Swaps in a nanobody designed against a Cellulosimicrobium composti thioesterase domain-containing protein

Target sequence, possibly a single domain of the protein: MGSTGVQGTMLHCFHHAGGDRRAFRHWARLGPQVRVVAYDDDASGPEPIVATARRWWRGVPDPSGVYYGHSMGALVAYEAAAAAESLGGVGPRAVVLGAPPGRHARRCLDRVGGRPTDRLTRDLARVRRYVPSRAALRVPVHVVRGTLDDVVGEADALEWTARGGPGSRHHRLPGAGHLFHHVPDDVLTDLVRAVAATPTGPDALVGPDASDGPDALAGLDALVTDRGSAGAVA

Starting nanobody (VHH): EVQLVESGGGLVQAGGSLRLSCAASGSIGSIRVMGWYRQAPGKQRVVVASINSAGRTDYSNSVKGRFTISRDNAKNTVYLQMNSLKPEDTAVYYCWLEDSLILAYWGQGTQVTVSS

Co-folded model of the target and the binder:
């Protein structure tokens, strides 16, 4: 048999407002060393995002690995990690927040074009009412922002980056808008793969500073660094 | 459902030019971002150019100064003017758009081949 008991890192994925788990259908390309599991947000009525995240965390068979959440799903991923830390249970070793709306953006997400659905309406109301349950996580938070995102700007990204533990970073995704998790963008998936490959605990072998050049970490920095293009702030 | 139709690809000599078009049709909301990816044989798919509803653009370093993205909001169409083409620009070019906070769509791709 190949590797001795190591199957790969779990990546738990949480979709944006109005979406579902199919938003991650092409993320299977991260494998085989990253096992992607995507979840539908099935909250009924006005269930708060914190409550949804805690219910997911208590019910999921294996809450370890890495969490990726996009937009509303970033709030769910953050709060699921917060639940693990607050309740003393198993949680992720890092969280990736794609396009996480900060305080101001959460109250301005209301006039999305396109076809309004009951799901989108419910989810936007939940985002508007959301308040983070904790000031910060102990684990690293990786914030990914599209440089052309006119909803989530740099101030939103800095707000969320400040809520992570040591090793937290803000990553700019060149040319991306708000819903970049839908698009088969290898820059994004390489970033996520690199995060999944990075040991982050008391027993981590090498930190980013000690080896600024491991191909995985160096590739991460090179792929998402700011290139001077201005991103919109909604 | 939204459909994206790319056109304008083909074979061209190094130093030449091509103009790609991508027209969006169907039940489209407000289009926030339109852009182009490319994928060369055996390579990763990478973004080359994007433009948002306010007209702000972003380009990869490999194409900056040679490619120009533009959009026609009345036609829901994005264009990529590709000048000074090089053999390393040979790829399938895919357009994509983001129509709100809900969905992103992408097309089937159009082949661009630059002969040396």
């Amino acid at each position: 048999m190949g590797s001795t008991g190591v199957q790969g890192t779990m990546l738990h994925c949480f979709h944006h407002a109005g979406g579902d788990r199919r938003a991650f259908r092409h993320w299977a390309r991260l494998g085989p060393q990253v096992r992607v599991v995507a979840y539908d947000d099935d909250a009924s009525g006005p269930e708060p995002i914190v409550a949804t995240a805690r219910r997911w965390w208590r019910g999921v068979p294996d809450p370890s690995g890495v969490y990726y959440g996009h937009s509303m799903g970033a709030l769910v991923a953050y709060e699921a990690a917060a639940a693990a830390e607050s309740l003393g249970g198993v949680g992720p070793r890092a969280v990736v927040l794609g396009a996480p709306p900060g305080r101001h953006a959460r109250r301005c997400l209301d006039r999305v074009g396109g076809r309004p659905t009951d799901r989108l309406t419910r989810d936007l109301a939940r985002v508007r009412r959301y308040v983070p349950s904790r000031a910060a996580l102990r684990v690293p938070v990786h914030v990914v922002r599209g440089t052309l995102d006119d909803v989530v700007g740099e101030a939103d990204a800095l707000e969320w980056t400040a809520r992570g533990g040591p090793g937290s970073r803000h990553h700019r995704l060149p040319g991306a808008g708000h819903l970049f998790h839908h698009v088969p963008d290898d820059v994004l998936t390489d970033l996520v793969r690199a995060v999944a490959a990075t040991p982050t605990g008391p027993d981590a072998l090498v930190g980013p500073d000690a080896s600024d050049g491991p191909d995985a970490l160096a590739g991460l920095d090179a792929l998402v660094t700011d290139r001077g293009s201005a991103g919109a702030v909604a | 459902e939204v459909q994206l139709v790319e056109s304008g690809g083909g074979l061209v000599q190094a130093g030449g030019s091509l103009r790609l078009s991508c027209a969006a049709s169907g039940s489209i909301g407000s289009i926030r971002v339109m852009g182009w990816y490319r994928q060369a044989p055996g390579k990763q798919r990478v973004v080359v150019a994007s433009i948002n509803s306010a007209g702000r653009t972003d380009y990869s370093n490999s194409v900056k100064g040679r490619f120009t993205i533009s959009r026609d909001n009345a036609k829901n169409t994005v264009y990529l003017q590709m000048n000074s083409l090089k053999p390393e620009d040979t790829a399938v070019y895919y357009c994509w758009l983001e129509d709100s906070l809900i969905l992103a769509y992408w097309g089937q791709g159009t082949q661009v081949t630059v002969s040396s």

The site lay mainly on target loops spanning Thr147 to Val151 and Pro174 to Asp185, together with a hydrophobic patch around Leu109, Val112 and Leu120. The binder's CDR1 and CDR2 faced target Leu148, Asp150 and Gly175. Its CDR3 reached the patch and the backbone of target His178 and Leu179, while its framework met target Val183 to Asp186. Numbering is sequential along each chain and follows no antibody scheme.

All structures and binding outcomes were computed, and none was measured. Each candidate was made from, and compared with, the best design so far, called the template.

(1) The first candidate swapped serine 53 to arginine, arginine 56 to lysine and serine 100 to asparagine, and predicted binding improved. In CDR2, Lys56 kept the arginine's contact with target Leu148 and added a hydrogen bond to the backbone of Thr147. Arg53 had no steady partner, whereas the serine had grazed target Asp150, and position 100 in CDR3 stayed peripheral. The lysine's bond was a plausible source of the gain, but no swap was tested alone. All three were carried forward.

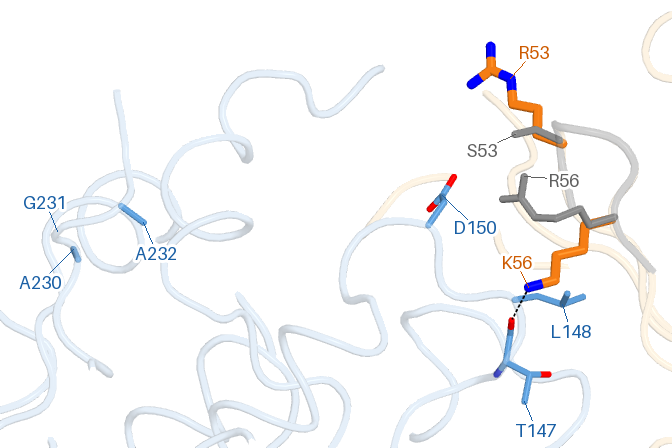
Arginine 56 to lysine and serine 53 to arginine near target Thr147, Leu148 and Asp150, with old side chains gray, new ones orange and target residues blue. Dashes in these pictures mark polar contacts in a single prediction; a bond that most other predictions lack is treated as absent in the text.

(2) For aspartate 58 to glutamate with leucine 103 to aspartate, the computed verdict was an improved binder. Glu58 in CDR2 still lay against target Leu148 and Gly175, but in this model it lacked the aspartate's hydrogen bonds to Thr147 and the Gly175 backbone. Binder Lys56 also lost its bond to the target backbone. Asp103 in CDR3, like the leucine, made only glancing contact. The contacts did not explain the gain. Both swaps entered the template.

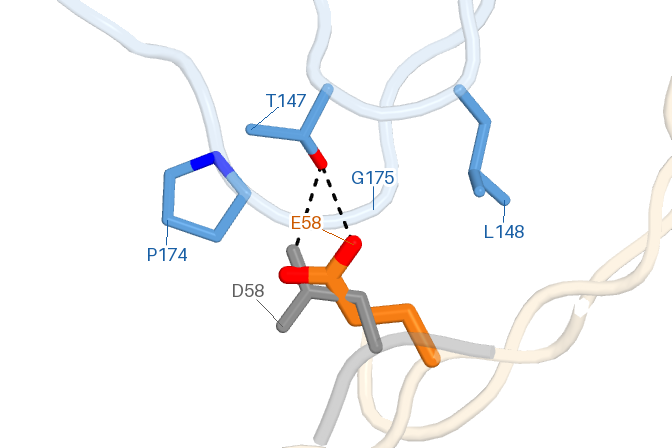
Aspartate 58 to glutamate beside target Thr147, Leu148, Pro174 and Gly175.

(3) The candidate swapping aspartate 99 to glutamate and isoleucine 102 to tyrosine, both in CDR3, was expected to bind more strongly than the template. Tyr102 kept the main-chain hydrogen bond to target His16 and the contact with Leu120, and it also reached Leu124 and bonded to the Leu109 backbone. A ring tipped with a hydroxyl seemed suited to this leucine-rich patch, although its effect was not isolated. Position 99 had no steady contact before or after. In the framework, Val46 gained contact with target Asp186, while binder Gln44 and Arg45 lost hydrogen bonds. Both swaps were kept.

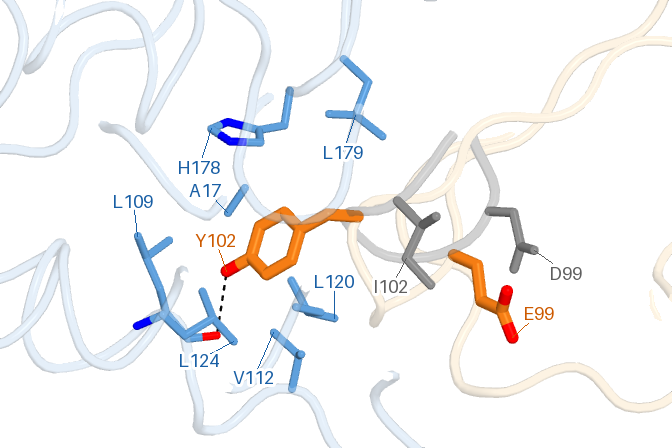
Isoleucine 102 to tyrosine and aspartate 99 to glutamate, with target Leu109, Val112, Leu120 and Leu124.

(4) Swapping serine 50 to arginine, asparagine 100 to proline and leucine 101 to asparagine gave a large loss of predicted affinity. Arg50 in CDR2 retained the serine's bond to the target Gly175 backbone and reached Leu220. Pro100 only brushed the target, and Asn101 lost the leucine's light contact with target Val112. The pose shifted, separating binder Tyr102 from its bond to target His16 and binder Ala104 from target His182. Bulk at position 50 or a stiffened CDR3 could have been responsible. The template was unchanged.

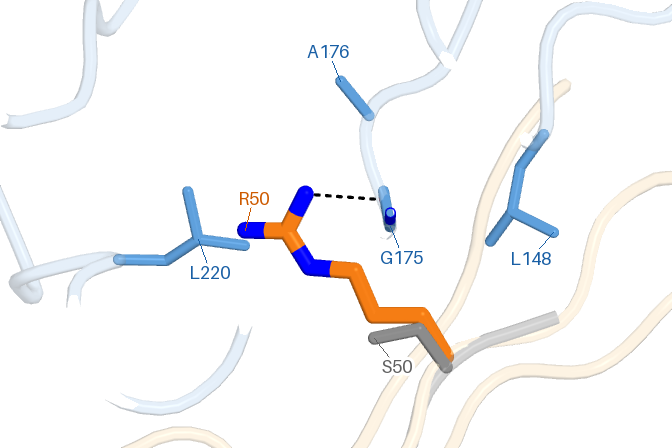
Serine 50 to arginine near target Leu148, Gly175 and Leu220, with the old binder laid onto the new pose.

(5) For modelled binding, the combination of lysine 56 to tyrosine, glutamate 98 to proline and tyrosine 102 to phenylalanine was highly detrimental. The candidate could not be placed reliably on the target, so its contacts were unknown. In the template, Glu98 had bonded to the backbone of target His178 and Leu179, Tyr102 had bonded to that of target Leu109, and Lys56 had rested on target Leu148. Removing the carboxylate and the hydroxyl may have cost CDR3 its anchors, but no single swap could be blamed. None was kept.

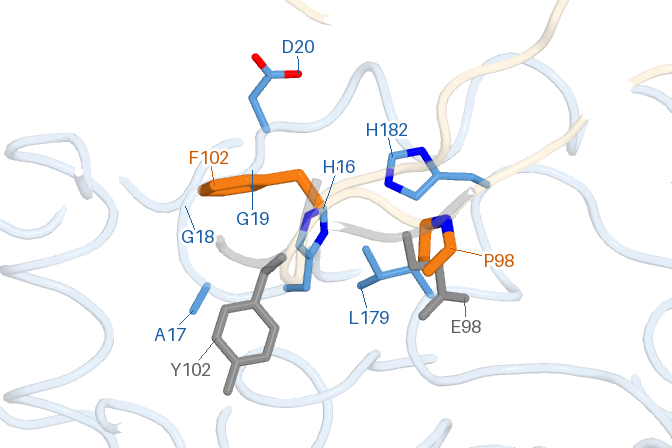
Tyrosine 102 to phenylalanine and glutamate 98 to proline near target His16, Leu179 and His182, with the candidate laid onto the earlier design's pose.

(6) With valine 33 swapped to isoleucine and serine 50 to arginine, predicted binding worsened sharply. Ile33 in CDR1 sat more firmly against target Leu148 and Gly177, and Arg50 bonded to the backbone of target Pro174 as well as Gly175. However, the pose moved and binder Glu98 lost its close fit against target His178. Both candidates containing Arg50 had shifted, suggesting that a long side chain did not fit where the target loop ran so close. The swaps were discarded.

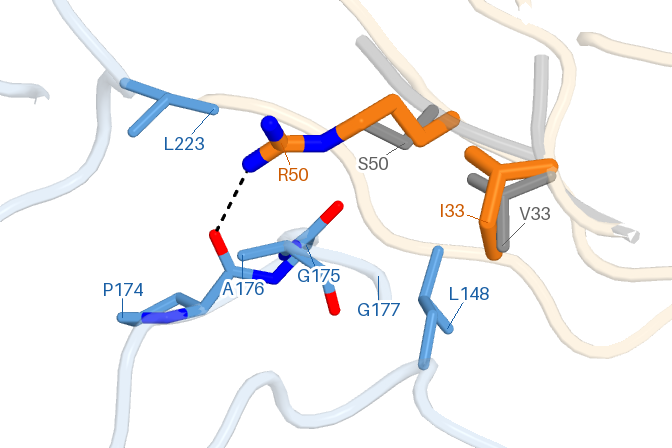
Serine 50 to arginine and valine 33 to isoleucine, with target Leu148 and Pro174 to Gly177.

(7) For glutamate 98 to aspartate with aspartate 103 to glycine, the predicted verdict was a severely impaired binder. Asp98 kept the hydrogen bonds to the backbone of target His178 and Leu179 but no longer nestled against His178. New contacts from binder Val33 to target Gly177 and from binder Leu101 to target Leu124 did not compensate. The shorter acid may have strained CDR3, or the glycine may have loosened it. The template was retained.

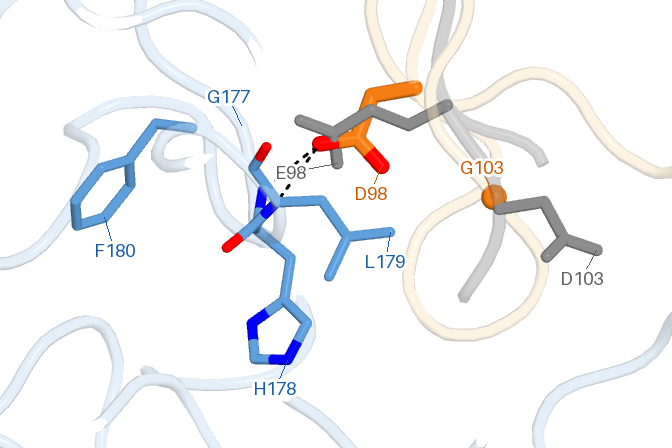
Glutamate 98 to aspartate and aspartate 103 to glycine beside target Gly177 to Phe180.

(8) The candidate swapping arginine 53 to histidine, glutamate 58 to leucine and tryptophan 96 to glutamine was expected to bind far more weakly than the template. Glu58, which in this template bonded to target Thr147 and touched Leu148 and Gly175, gave way to a leucine that met only target Pro174 and Gly175. His53 and Gln96 lost the faint contacts of their predecessors. Losing the polar group at position 58 may have mattered, as may removing a large ring from the base of CDR3. None of the swaps was adopted.

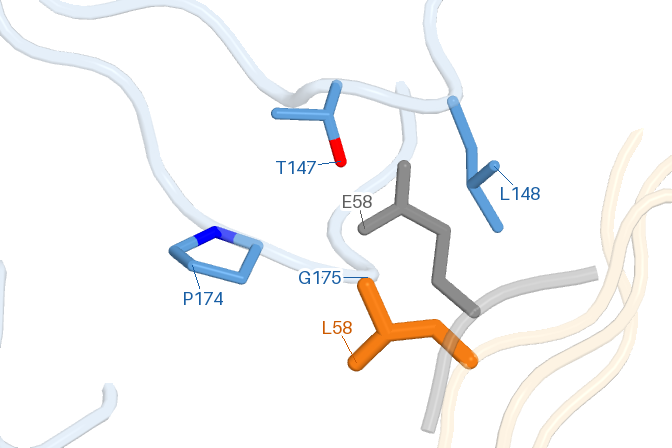
Glutamate 58 to leucine, with target Thr147, Leu148, Pro174 and Gly175.

(9) Swapping glycine 29 to serine left predicted affinity about level with the template. This CDR1 position went from having no steady partner to skimming target Gly114. Binder Gln44 gained contact with target Arg29, while Tyr102 lost its bond to target His16 and Ala104 its contact with target His182. Those same losses were therefore unlikely to explain candidate 4 by themselves. The template stayed as it was.

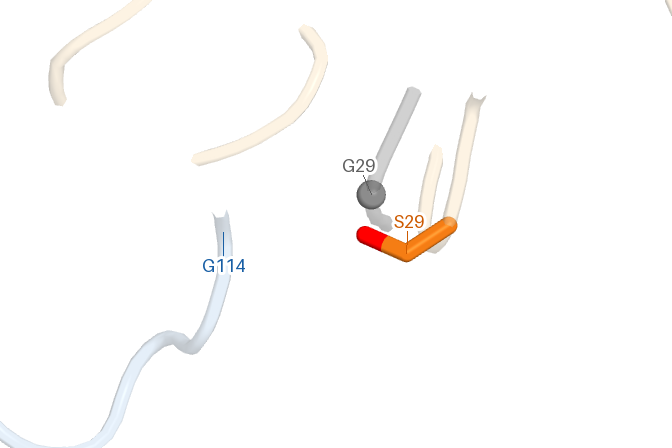
Glycine 29 to serine near target Gly114.

(10) As far as predicted binding went, lysine 56 to phenylalanine with asparagine 100 to tyrosine was strongly detrimental. Phe56 only grazed target Leu148, against which the lysine had rested. Tyr100 made fuller contact with target Val112 than the asparagine had, and binder Asp103 gained a hydrogen bond to target His182. The contacts did not readily explain so large a loss, although a poor fit for rings at position 56 would also agree with candidate 5. Both swaps were dropped.

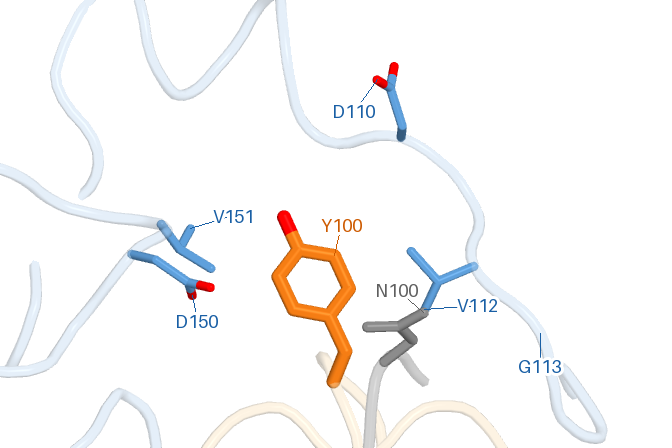
Asparagine 100 to tyrosine, with target Val112, Gly113, Asp150 and Val151.

(11) Arginine 32 to tyrosine was examined alone, and computed binding improved. In CDR1, the arginine had formed a salt bridge with target Asp150. The tyrosine instead lay along target Asp149, Asp150 and Val151, hydrogen bonding to both aspartates and to the backbone of Asp150 and Val151. Binder Asn52 also gained a bond to the target Leu148 backbone. This acidic loop apparently favored a closely fitted ring and hydroxyl over a flexible positive charge. Tyr32 joined the template.

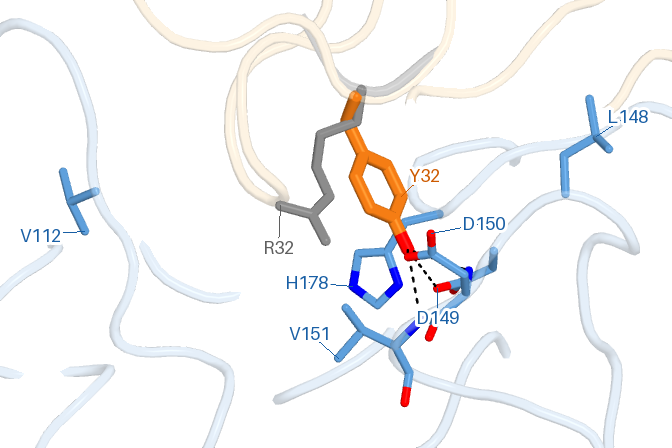
Arginine 32 to tyrosine beside target Leu148, Asp149, Asp150 and Val151.

(12) For valine 33 to asparagine, the modelled verdict was a greatly impaired binder. Asn33 still touched target Gly177, as the valine had, but neighboring Tyr32 lost its hold on target Asp149 and its bond to the Asp150 backbone. The small, branched, nonpolar valine probably helped to position the tyrosine, a role the polar amide did not appear to fill. Val33 was retained.

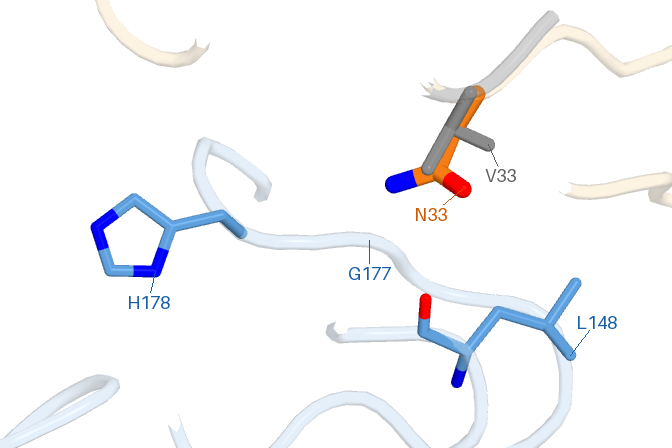
Valine 33 to asparagine, with target Leu148, Gly177 and His178.

(13) The candidate pairing valine 33 to asparagine with alanine 54 to asparagine was expected to bind much more weakly than the template. Asn33 now made only slight contact with target Leu148, Gly177 and His178. Asn54 in CDR2 just reached target Asp150, where the alanine had had no steady partner. Binder Tyr32 lost its fit against target Asp149 and Val151, and Asn52 lost its bond to target Leu148. Given candidate 12, Asn33 was the likely cause. Neither swap was kept.

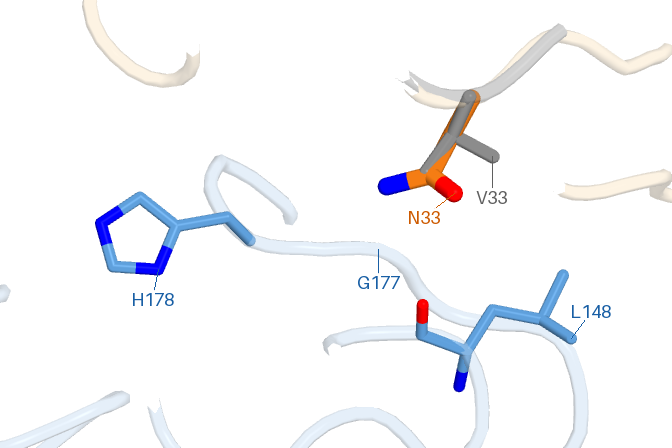
Valine 33 to asparagine in this candidate, near target Leu148, Gly177 and His178.

(14) Swapping glycine 29 to serine and alanine 54 to asparagine gave a gain in predicted affinity. Unlike the alanine, Asn54 hydrogen bonded to target Asp150, pairing an amide donor with a carboxylate. Ser29, like the glycine, made no steady contact. Because Ser29 alone had been neutral, albeit on an earlier template, Asn54 was the more likely contributor. Both swaps were carried forward.

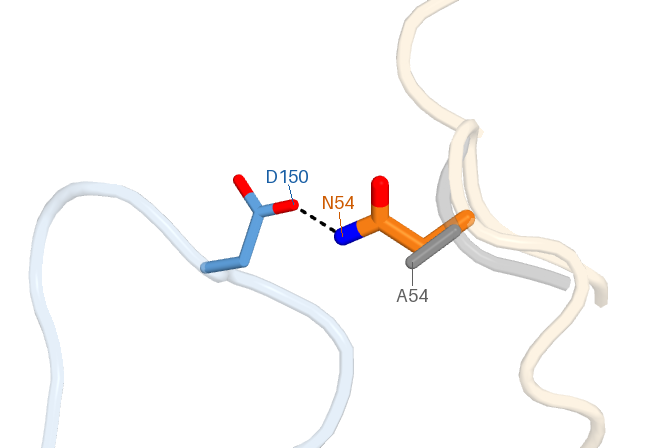
Alanine 54 to asparagine beside target Asp150.

Candidate 14 was the best design overall, with a confidently modelled interface and far better predicted binding than the starting nanobody. It carried Ser29, Tyr32, Arg53, Asn54, Lys56, Glu58, Glu99, Asn100, Tyr102 and Asp103.

Final sequence: EVQLVESGGGLVQAGGSLRLSCAASGSISSIYVMGWYRQAPGKQRVVVASINRNGKTEYSNSVKGRFTISRDNAKNTVYLQMNSLKPEDTAVYYCWLEENLYDAYWGQGTQVTVSS

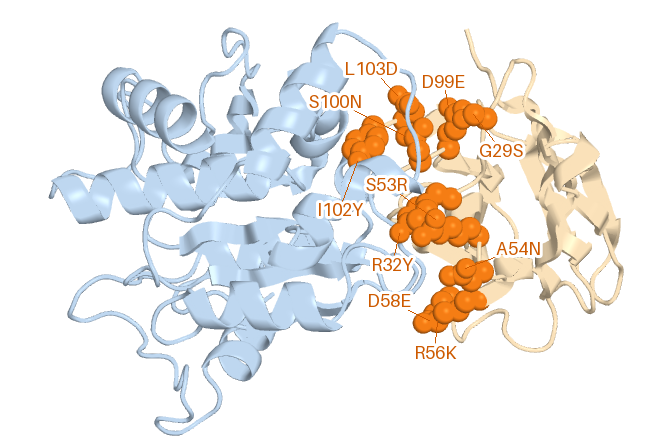
The whole final complex, with the target pale blue, the binder pale orange and side chains that differ from the start as orange spheres.

The predictions favored a binder that combined close fit with hydrogen bonds to the target's exposed backbone. At the target loop from Thr147 to Val151, they favored a tyrosine at binder position 32, supported by valine at 33, along with an amide at 54 and long polar side chains at 56 and 58. In CDR3, they favored glutamate at 98 against the backbone of target His178 and Leu179, with leucine at 101 and tyrosine at 102 on the hydrophobic patch. Binder Arg53 and Glu99 formed salt bridges with target Asp150 and Arg115, respectively, in the final model, although their separate value was untested.

The clearest swap to avoid was asparagine at binder position 33. On the evidence of combined swaps, the predictions also disfavored arginine at 50, aromatic rings at 56, leucine at 58, and shortening or removing the acid at 98. Added contacts did not ensure better predicted binding, particularly when the pose shifted or established contacts weakened.